# Tuning a two-helix minibinder against a NUDIX domain protein

The target is a NUDIX domain-containing protein from Paracholeplasma.

Target sequence: MSNYIKDIRAIVGNTPIRSVSTGIIVEYDNQILLQHRSDTNDYGTPGGNVELDEKVIEAARRELFEETGIQVKNLELFGIYSGESQITIYPNGDITYYVVIVLYTKLSEKPILIKDEESHGLDFYGKNQLPKPLKPTDIAWIDAWVKGNFDIKVD

Starting binder sequence: SDARDEQYFNILAHAFEMLDKAISDFRNGGGGARKEAFENMVKTLKFIKRVLEPFKKDYEAELRQ

Computed backbone of the complex, before any changes:
Amino acid sequence: MSNYIKDIRAIVGNTPIRSVSTGIIVEYDNQILLQHRSDTNDYGTPGGNVELDEKVIEAARRELFEETGIQVKNLELFGIYSGESQITIYPNGDITYYVVIVLYTKLSEKPILIKDEESHGLDFYGKNQLPKPLKPTDIAWIDAWVKGNFDIKVD
Amino acid sequence: SDARDEQYFNILAHAFEMLDKAISDFRNGGGGARKEAFENMVKTLKFIKRVLEPFKKDYEAELRQ
């Protein structure tokens, strides 16, 4: 839960805002880590909002640990995603335009996974065995990973 | 196994660091910051409990071998 977004909403109401979040591609044995989210009933990468006093890397490490139990030292930039595909419209009328900084890590050992209470599942999936549906905001970087495209994208 | 136990120990150690920080934030904070620190304490304790569940299952499975 992001306290920054809650705080800014108390000031600006439903006025559209811009925020920064992270997504993390975690690879193990040629598979990608995806959460089956219970709230949206779709599959996406771990990640979440960057708080006011956090660096992007700190937020990514925190969100990854909190959602999966995975601790990583090395996270590399995979891409930056924004625009129409990164707009969230909430049921209460709130609109947030995200800039999503997507980071990448490759694990050499199988991690113990600690599933979040808010998810139906947490597992690694092969490129030909991706679950459906994928979270719409995450399709762009999941697809890039499937295609082996590691050229840093600024979209 | 020793490698899997060490993974669990590392996860717990990090979670305890997060709990210590939340307690410190609670002691030093006021108003909204204090409320948020308390919520983080509860969240971290719930996370620790979730770590212990699979750890217990792994430990019990090893005893049956």

All structures and binding outcomes here are computed predictions, untested by experiment.

## Helix 2 and the patch around target F65 and I114

The first variant paired E39D with R50H and reduced predicted affinity relative to the starting design. Both mutations lay in binder helix 2, where position 39 had no stable target contact before or after. R50 had hydrogen-bonded to the backbone of target K115 and leaned against E117. The shorter histidine kept only the E117 contact, so the lost bond was a plausible cause.

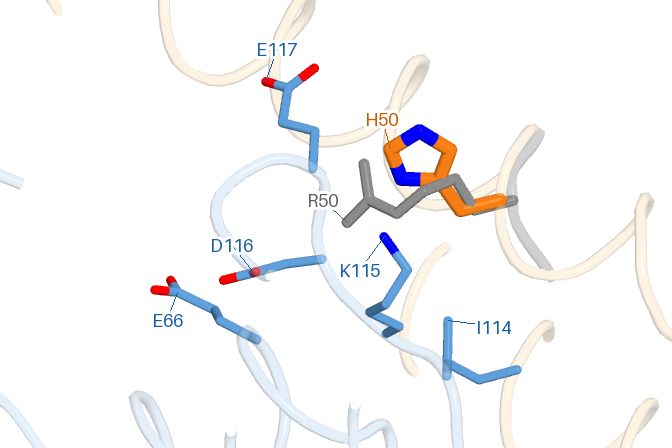
R50H near target K115 and E117, with the old side chain in gray, the new one in orange and target residues in blue. In every panel, a dashed line is a polar contact in that particular model; some don't hold up in repeat predictions, and the text doesn't count them.

F47H sent predicted affinity sharply down. The binder's F47 had rested against target F65 and I114, a hydrophobic patch well suited to a nonpolar ring. With histidine, the binder could not be placed reliably, suggesting that a smaller, polar ring served this patch poorly.

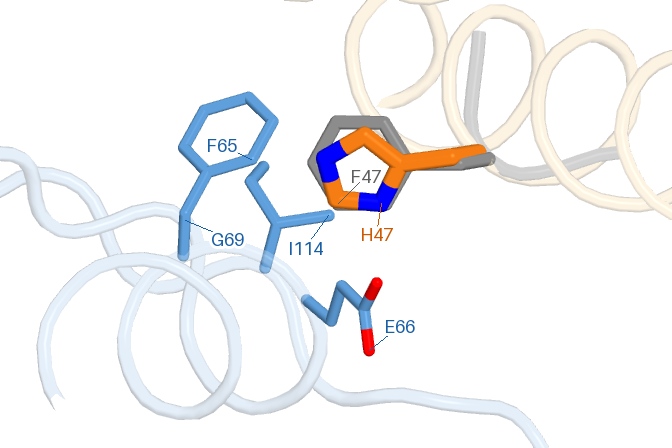
F47H beside target F65 and I114.

Given F47Y, the binder was also predicted to bind worse, and its placement was again uncertain. Tyrosine adds only a hydroxyl to phenylalanine, so the site probably lacked either room or a hydrogen-bonding partner for that group.

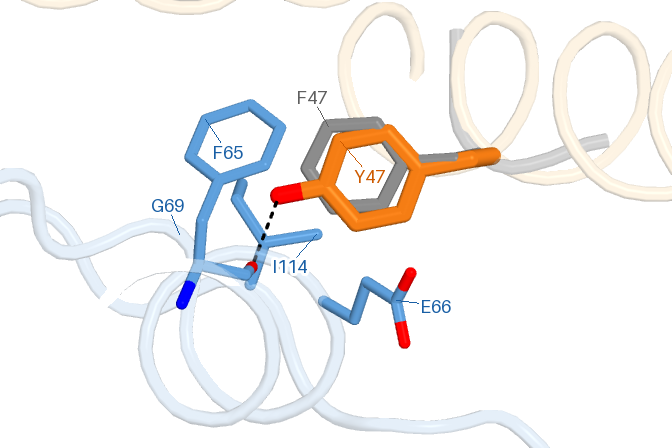
F47Y with target F65, E66, G69 and I114.

## The two helices along the hydrophobic patch

Compared with the best design so far, still the starting sequence, I11Y ranked far lower for predicted binding. From helix 1, I11 had touched both F65 and I112 of the target. No dependable complex emerged with tyrosine, which may have been too bulky or polar for that space.

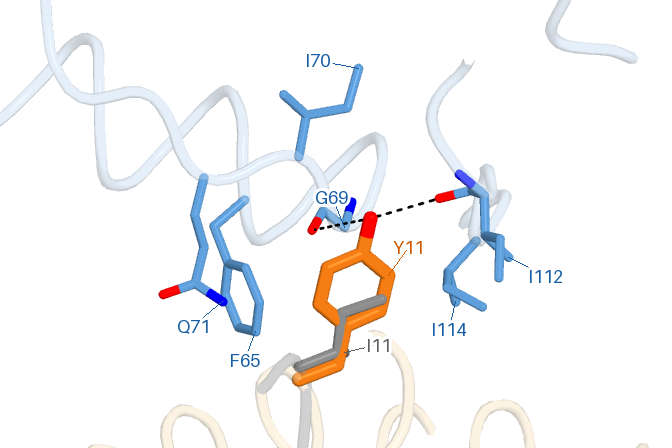
I11Y near target F65 and I112.

With I11K and V51L together, predicted affinity diminished and the binding geometry became uncertain. V51, in helix 2, had lain against target I114. Leucine preserved its nonpolar character, whereas lysine brought a charge to the hydrophobic site at position 11. That made I11K the likelier culprit, although neither was tried alone.

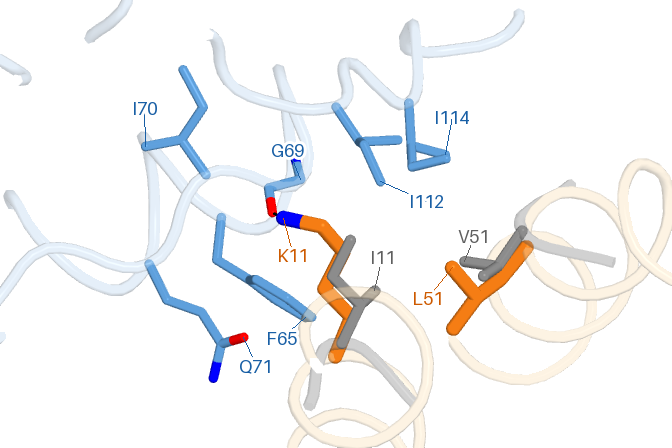
I11K and V51L near target F65, I112 and I114.

The R4E and E36K mutations were together neutral for predicted affinity, despite reversing both charges. In helix 1, E4 touched target I112 as arginine had. In helix 2, K36 stayed against target N3 but lost glutamate's hydrogen bond to it. New contacts from binder Q7, A15 and F47 to target P111, F65 and G69, respectively, may have compensated. The pair was not kept.

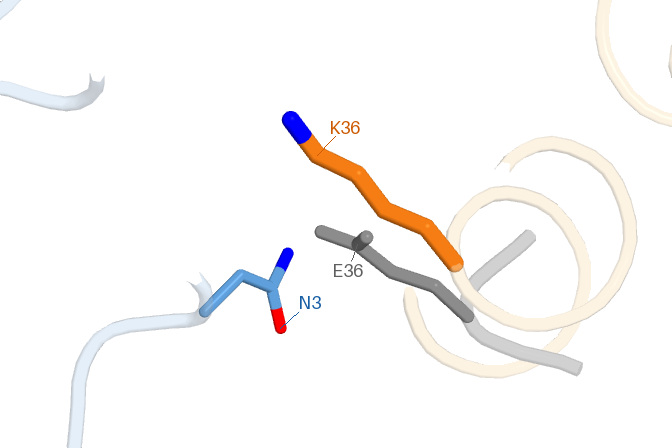
E36K beside target N3.

Y8M with N10H drew a much poorer binding prediction. In helix 1, Y8 had covered target I112, while N10 had formed a backbone hydrogen bond with target Q71. The variant gave no trustworthy arrangement, so the loss of the aromatic ring could not be separated from the change at position 10.

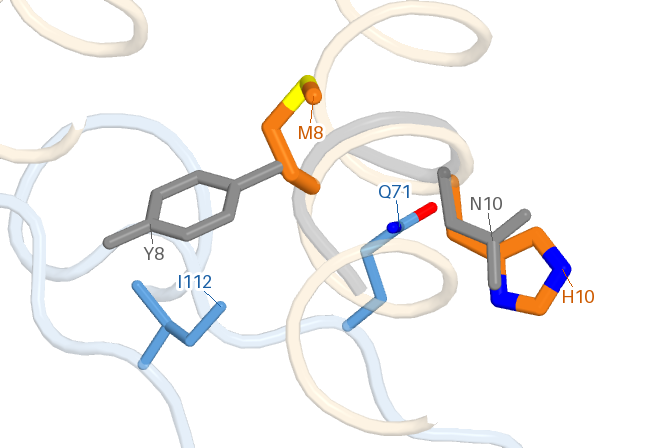
Y8M and N10H near target I112 and Q71.

A binder carrying A33D and F47R was expected to bind worse. Position 33, in helix 2, made no lasting target contact in either form. R47 still touched target F65 but exchanged I114 for E66. As with histidine and tyrosine, a more polar side chain seemed a poor substitute for phenylalanine.

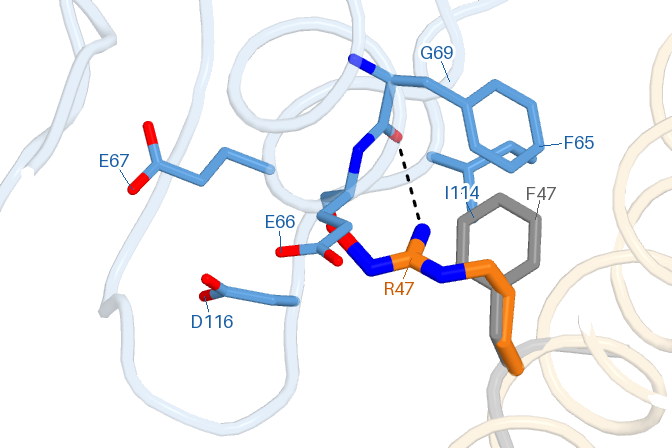
F47R with target F65, E66 and I114.

Against the best design so far, H14L with K43Y ranked lower for predicted binding. H14, in helix 1, had touched target F65 and Q71, and K43, in helix 2, had formed a salt bridge with target E66. Tyrosine could not supply that positive charge, a possible explanation, though the modelled complex was too uncertain to confirm it.

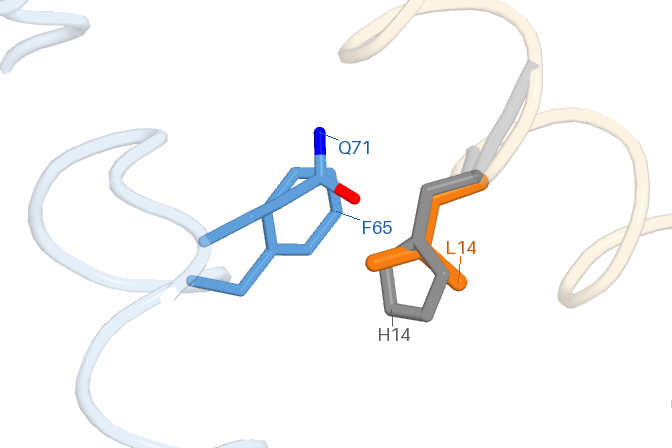
H14L beside target F65 and Q71.

Predicted affinity also fell with E36Q and F47Y, and no reliable placement was found. Glutamine removed the charge from the binder residue that had hydrogen-bonded to target N3. Since F47Y had already been unfavorable alone, this variant revealed little about E36Q.

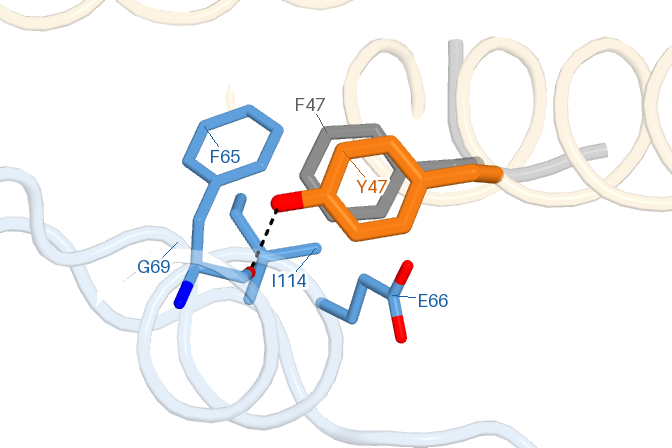
F47Y, from the variant also carrying E36Q, near target F65 and I114.

## The target's N-terminus and the edges of the patch

The N40D and P54N mutations enhanced predicted affinity, and this variant became the best design so far. In helix 2, D40 gained a hydrogen bond to the backbone of target M1, where N40 had made no stable contact. N54 settled against target I114, which proline had only grazed, and removing a proline may also have favored the helix. Either mutation could have driven the gain. Meanwhile, binder E36 now sat near the like-charged target D7.

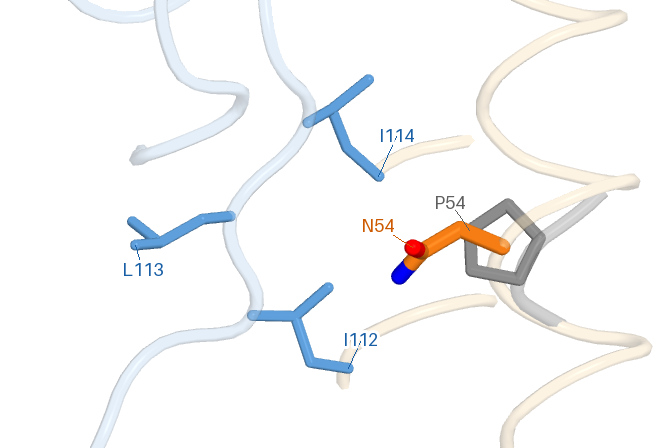
P54N beside target I112, L113 and I114.

E36Y with R64A moved predicted affinity up again, and both were carried forward. E36 had touched target S2 and faced possible repulsion from D7. The uncharged tyrosine spread across target N3, K6 and D7 and hydrogen-bonded to D7. Binder K35 gained a salt bridge with D7 too, although the bond from D40 to target M1 disappeared. Position 64, at the end of helix 2, stayed off the interface, making E36Y the likelier contributor.

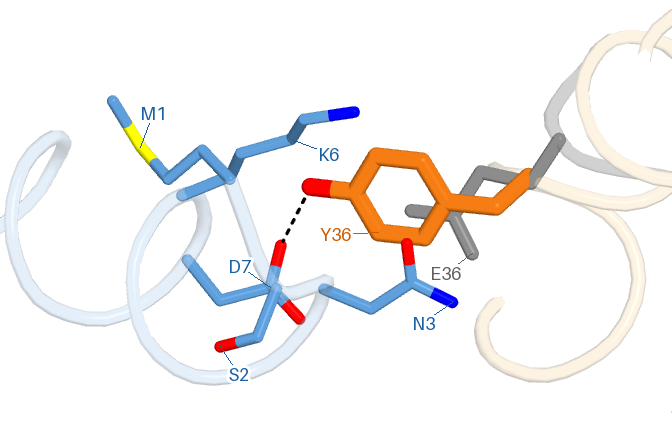
E36Y near target S2, N3, K6 and D7.

Given I11V and R50K, the binder was expected to bind about as well as the best design so far, and neither was kept. Valine preserved the contacts with target F65 and I112. Lysine retained the hydrogen bond to the target K115 backbone and touched I114 and E117, but lacked the salt bridge that R50 by then made with E117. New hydrogen bonds from binder Q7 and D25 to the backbones of target K110 and M1 may have offset this.

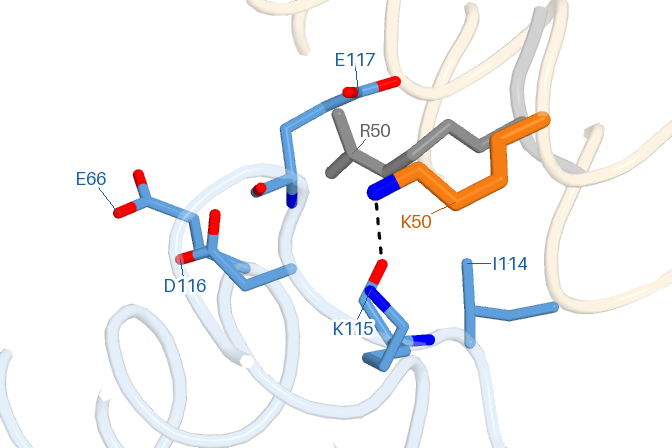
R50K near target I114, K115 and E117.

N10R with E39D ranked level with the best design so far for predicted binding and was set aside. R10 merely brushed target Q71, losing the backbone hydrogen bond. The shorter D39 lost a salt bridge that E39 had acquired with target K6. Neither interaction appeared essential.

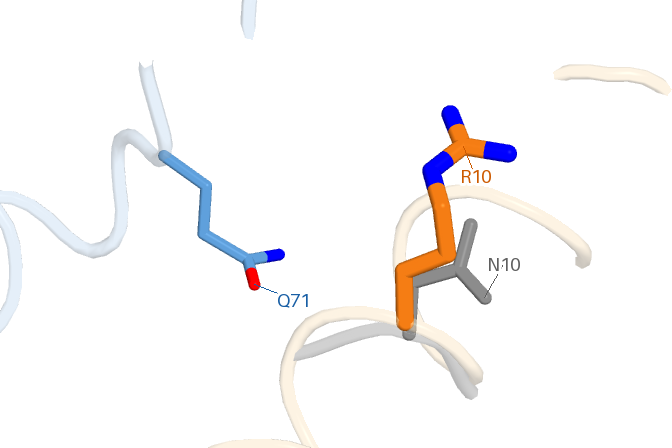
N10R beside target Q71.

With Y36V and K43N, predicted affinity diminished. Valine touched only target S2, giving up tyrosine's broad contact and its hydrogen bond to D7, while asparagine lost the salt bridge to target E66. The bridges from binder K35 to target D7 and binder R50 to target E117 also vanished. Both mutations removed interactions, so neither could be singled out.

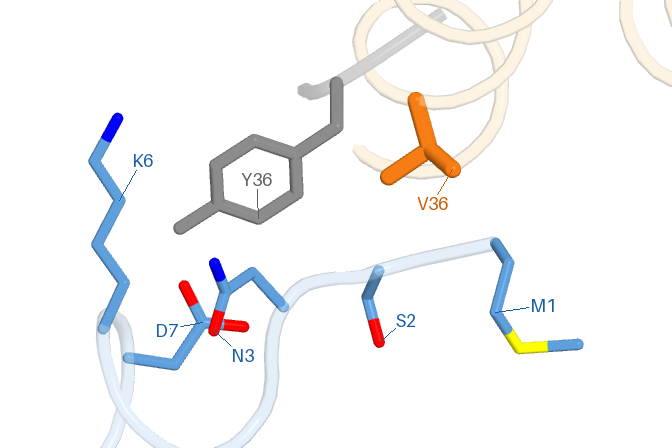
Y36V near target S2, N3, K6 and D7.

## Side chains facing target F65, I112 and I114

The H14I and V51W mutations were neutral for predicted affinity and were not retained. I14 still met target F65 and Q71, and W51 still met I114, so position 51 could accommodate a large ring. Elsewhere, binder Q7 and Y36 gained contacts with target P111 and S2, while binder N10 and A15 lost theirs with Q71 and F65. Binder K35 traded its salt bridge for a spot near the like-charged target K6. These shifts did not clearly explain the tie.

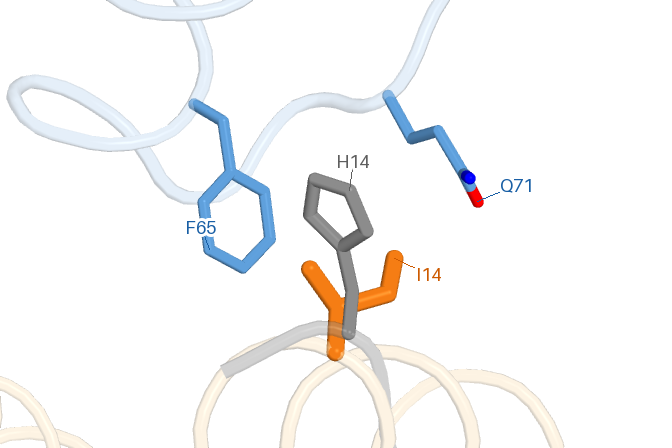
H14I beside target F65 and Q71.

Q7E left predicted affinity essentially flat and was not adopted. In helix 1, glutamate lay against target I112 as the similarly shaped glutamine had, and added a hydrogen bond to its backbone. An extra modelled bond thus did not guarantee a gain.

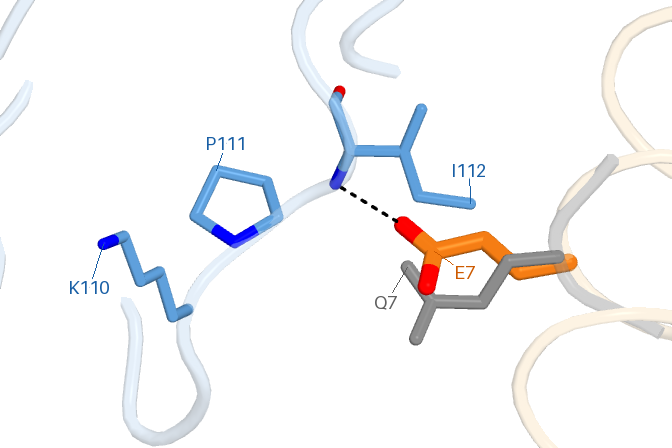
Q7E near target K110, P111 and I112.

A binder given K43Q and F47L was predicted to bind worse. Glutamine lost the salt bridge to target E66, and leucine kept target F65 but no longer reached I114. Binder R50 also lost its bridge to target E117. Hydrophobicity alone might not suffice at position 47, though the missing charge at 43 could equally explain the decline.

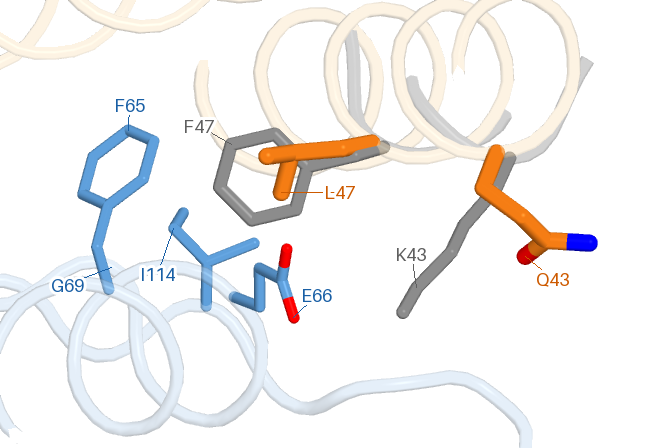
F47L and K43Q near target F65, E66 and I114.

Compared with the best design so far, V51A ranked higher for predicted binding and was kept. Alanine still touched target I114, and binder I11 now reached that residue too. A subtle repacking, perhaps aided by alanine's preference for helices, could account for the gain. Because tryptophan had been tolerated here alongside H14I, simple crowding was not a sufficient explanation.

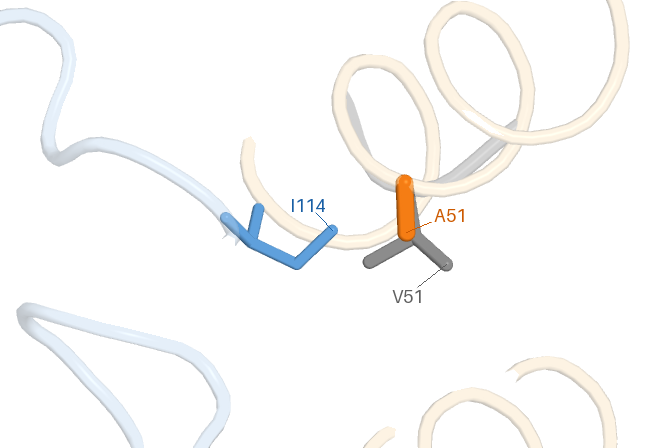
V51A beside target I114.

## The full interface

The best design overall carried E36Y, N40D, V51A, P54N and R64A. It ranked far above the start for predicted binding, with a confidently modelled interface. In that complex, binder D25 and D40 both hydrogen-bonded to the target M1 backbone, and binder N54 to the target L113 backbone.

Final binder sequence: SDARDEQYFNILAHAFEMLDKAISDFRNGGGGARKYAFEDMVKTLKFIKRALENFKKDYEAELAQ

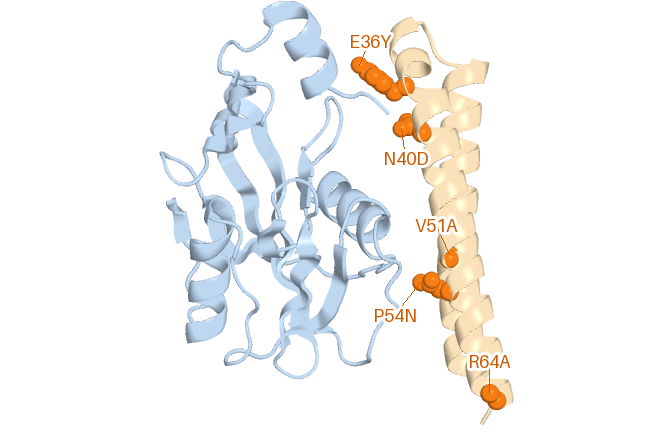
The whole final complex, with the target in pale blue, the binder in pale orange and side chains that differ from the start as orange spheres.

The predictions favored a nonpolar core over target F65, I112 and I114. On the binder, that meant phenylalanine at 47, a branched aliphatic residue at 11 and alanine at 51, supported by Y8, H14, A15 and M18. Histidine or tyrosine at 47 and tyrosine at 11 were the clearest choices to avoid. Paired mutations also cast doubt on arginine or leucine at 47, lysine at 11 and replacing Y8.

Around that core, the predictions favored side chains complementing the target's acidic residues and exposed backbone, though this evidence came from paired mutations. Lysine at binder position 43 matched target E66, and a long basic residue at 50 reached target K115 and E117. Tyrosine at 36 suited the target's N-terminal region better than a glutamate near D7, while aspartate at 40 and asparagine at 54 offered backbone hydrogen bonds. Binder positions 4, 7, 10 and 39 appeared more forgiving.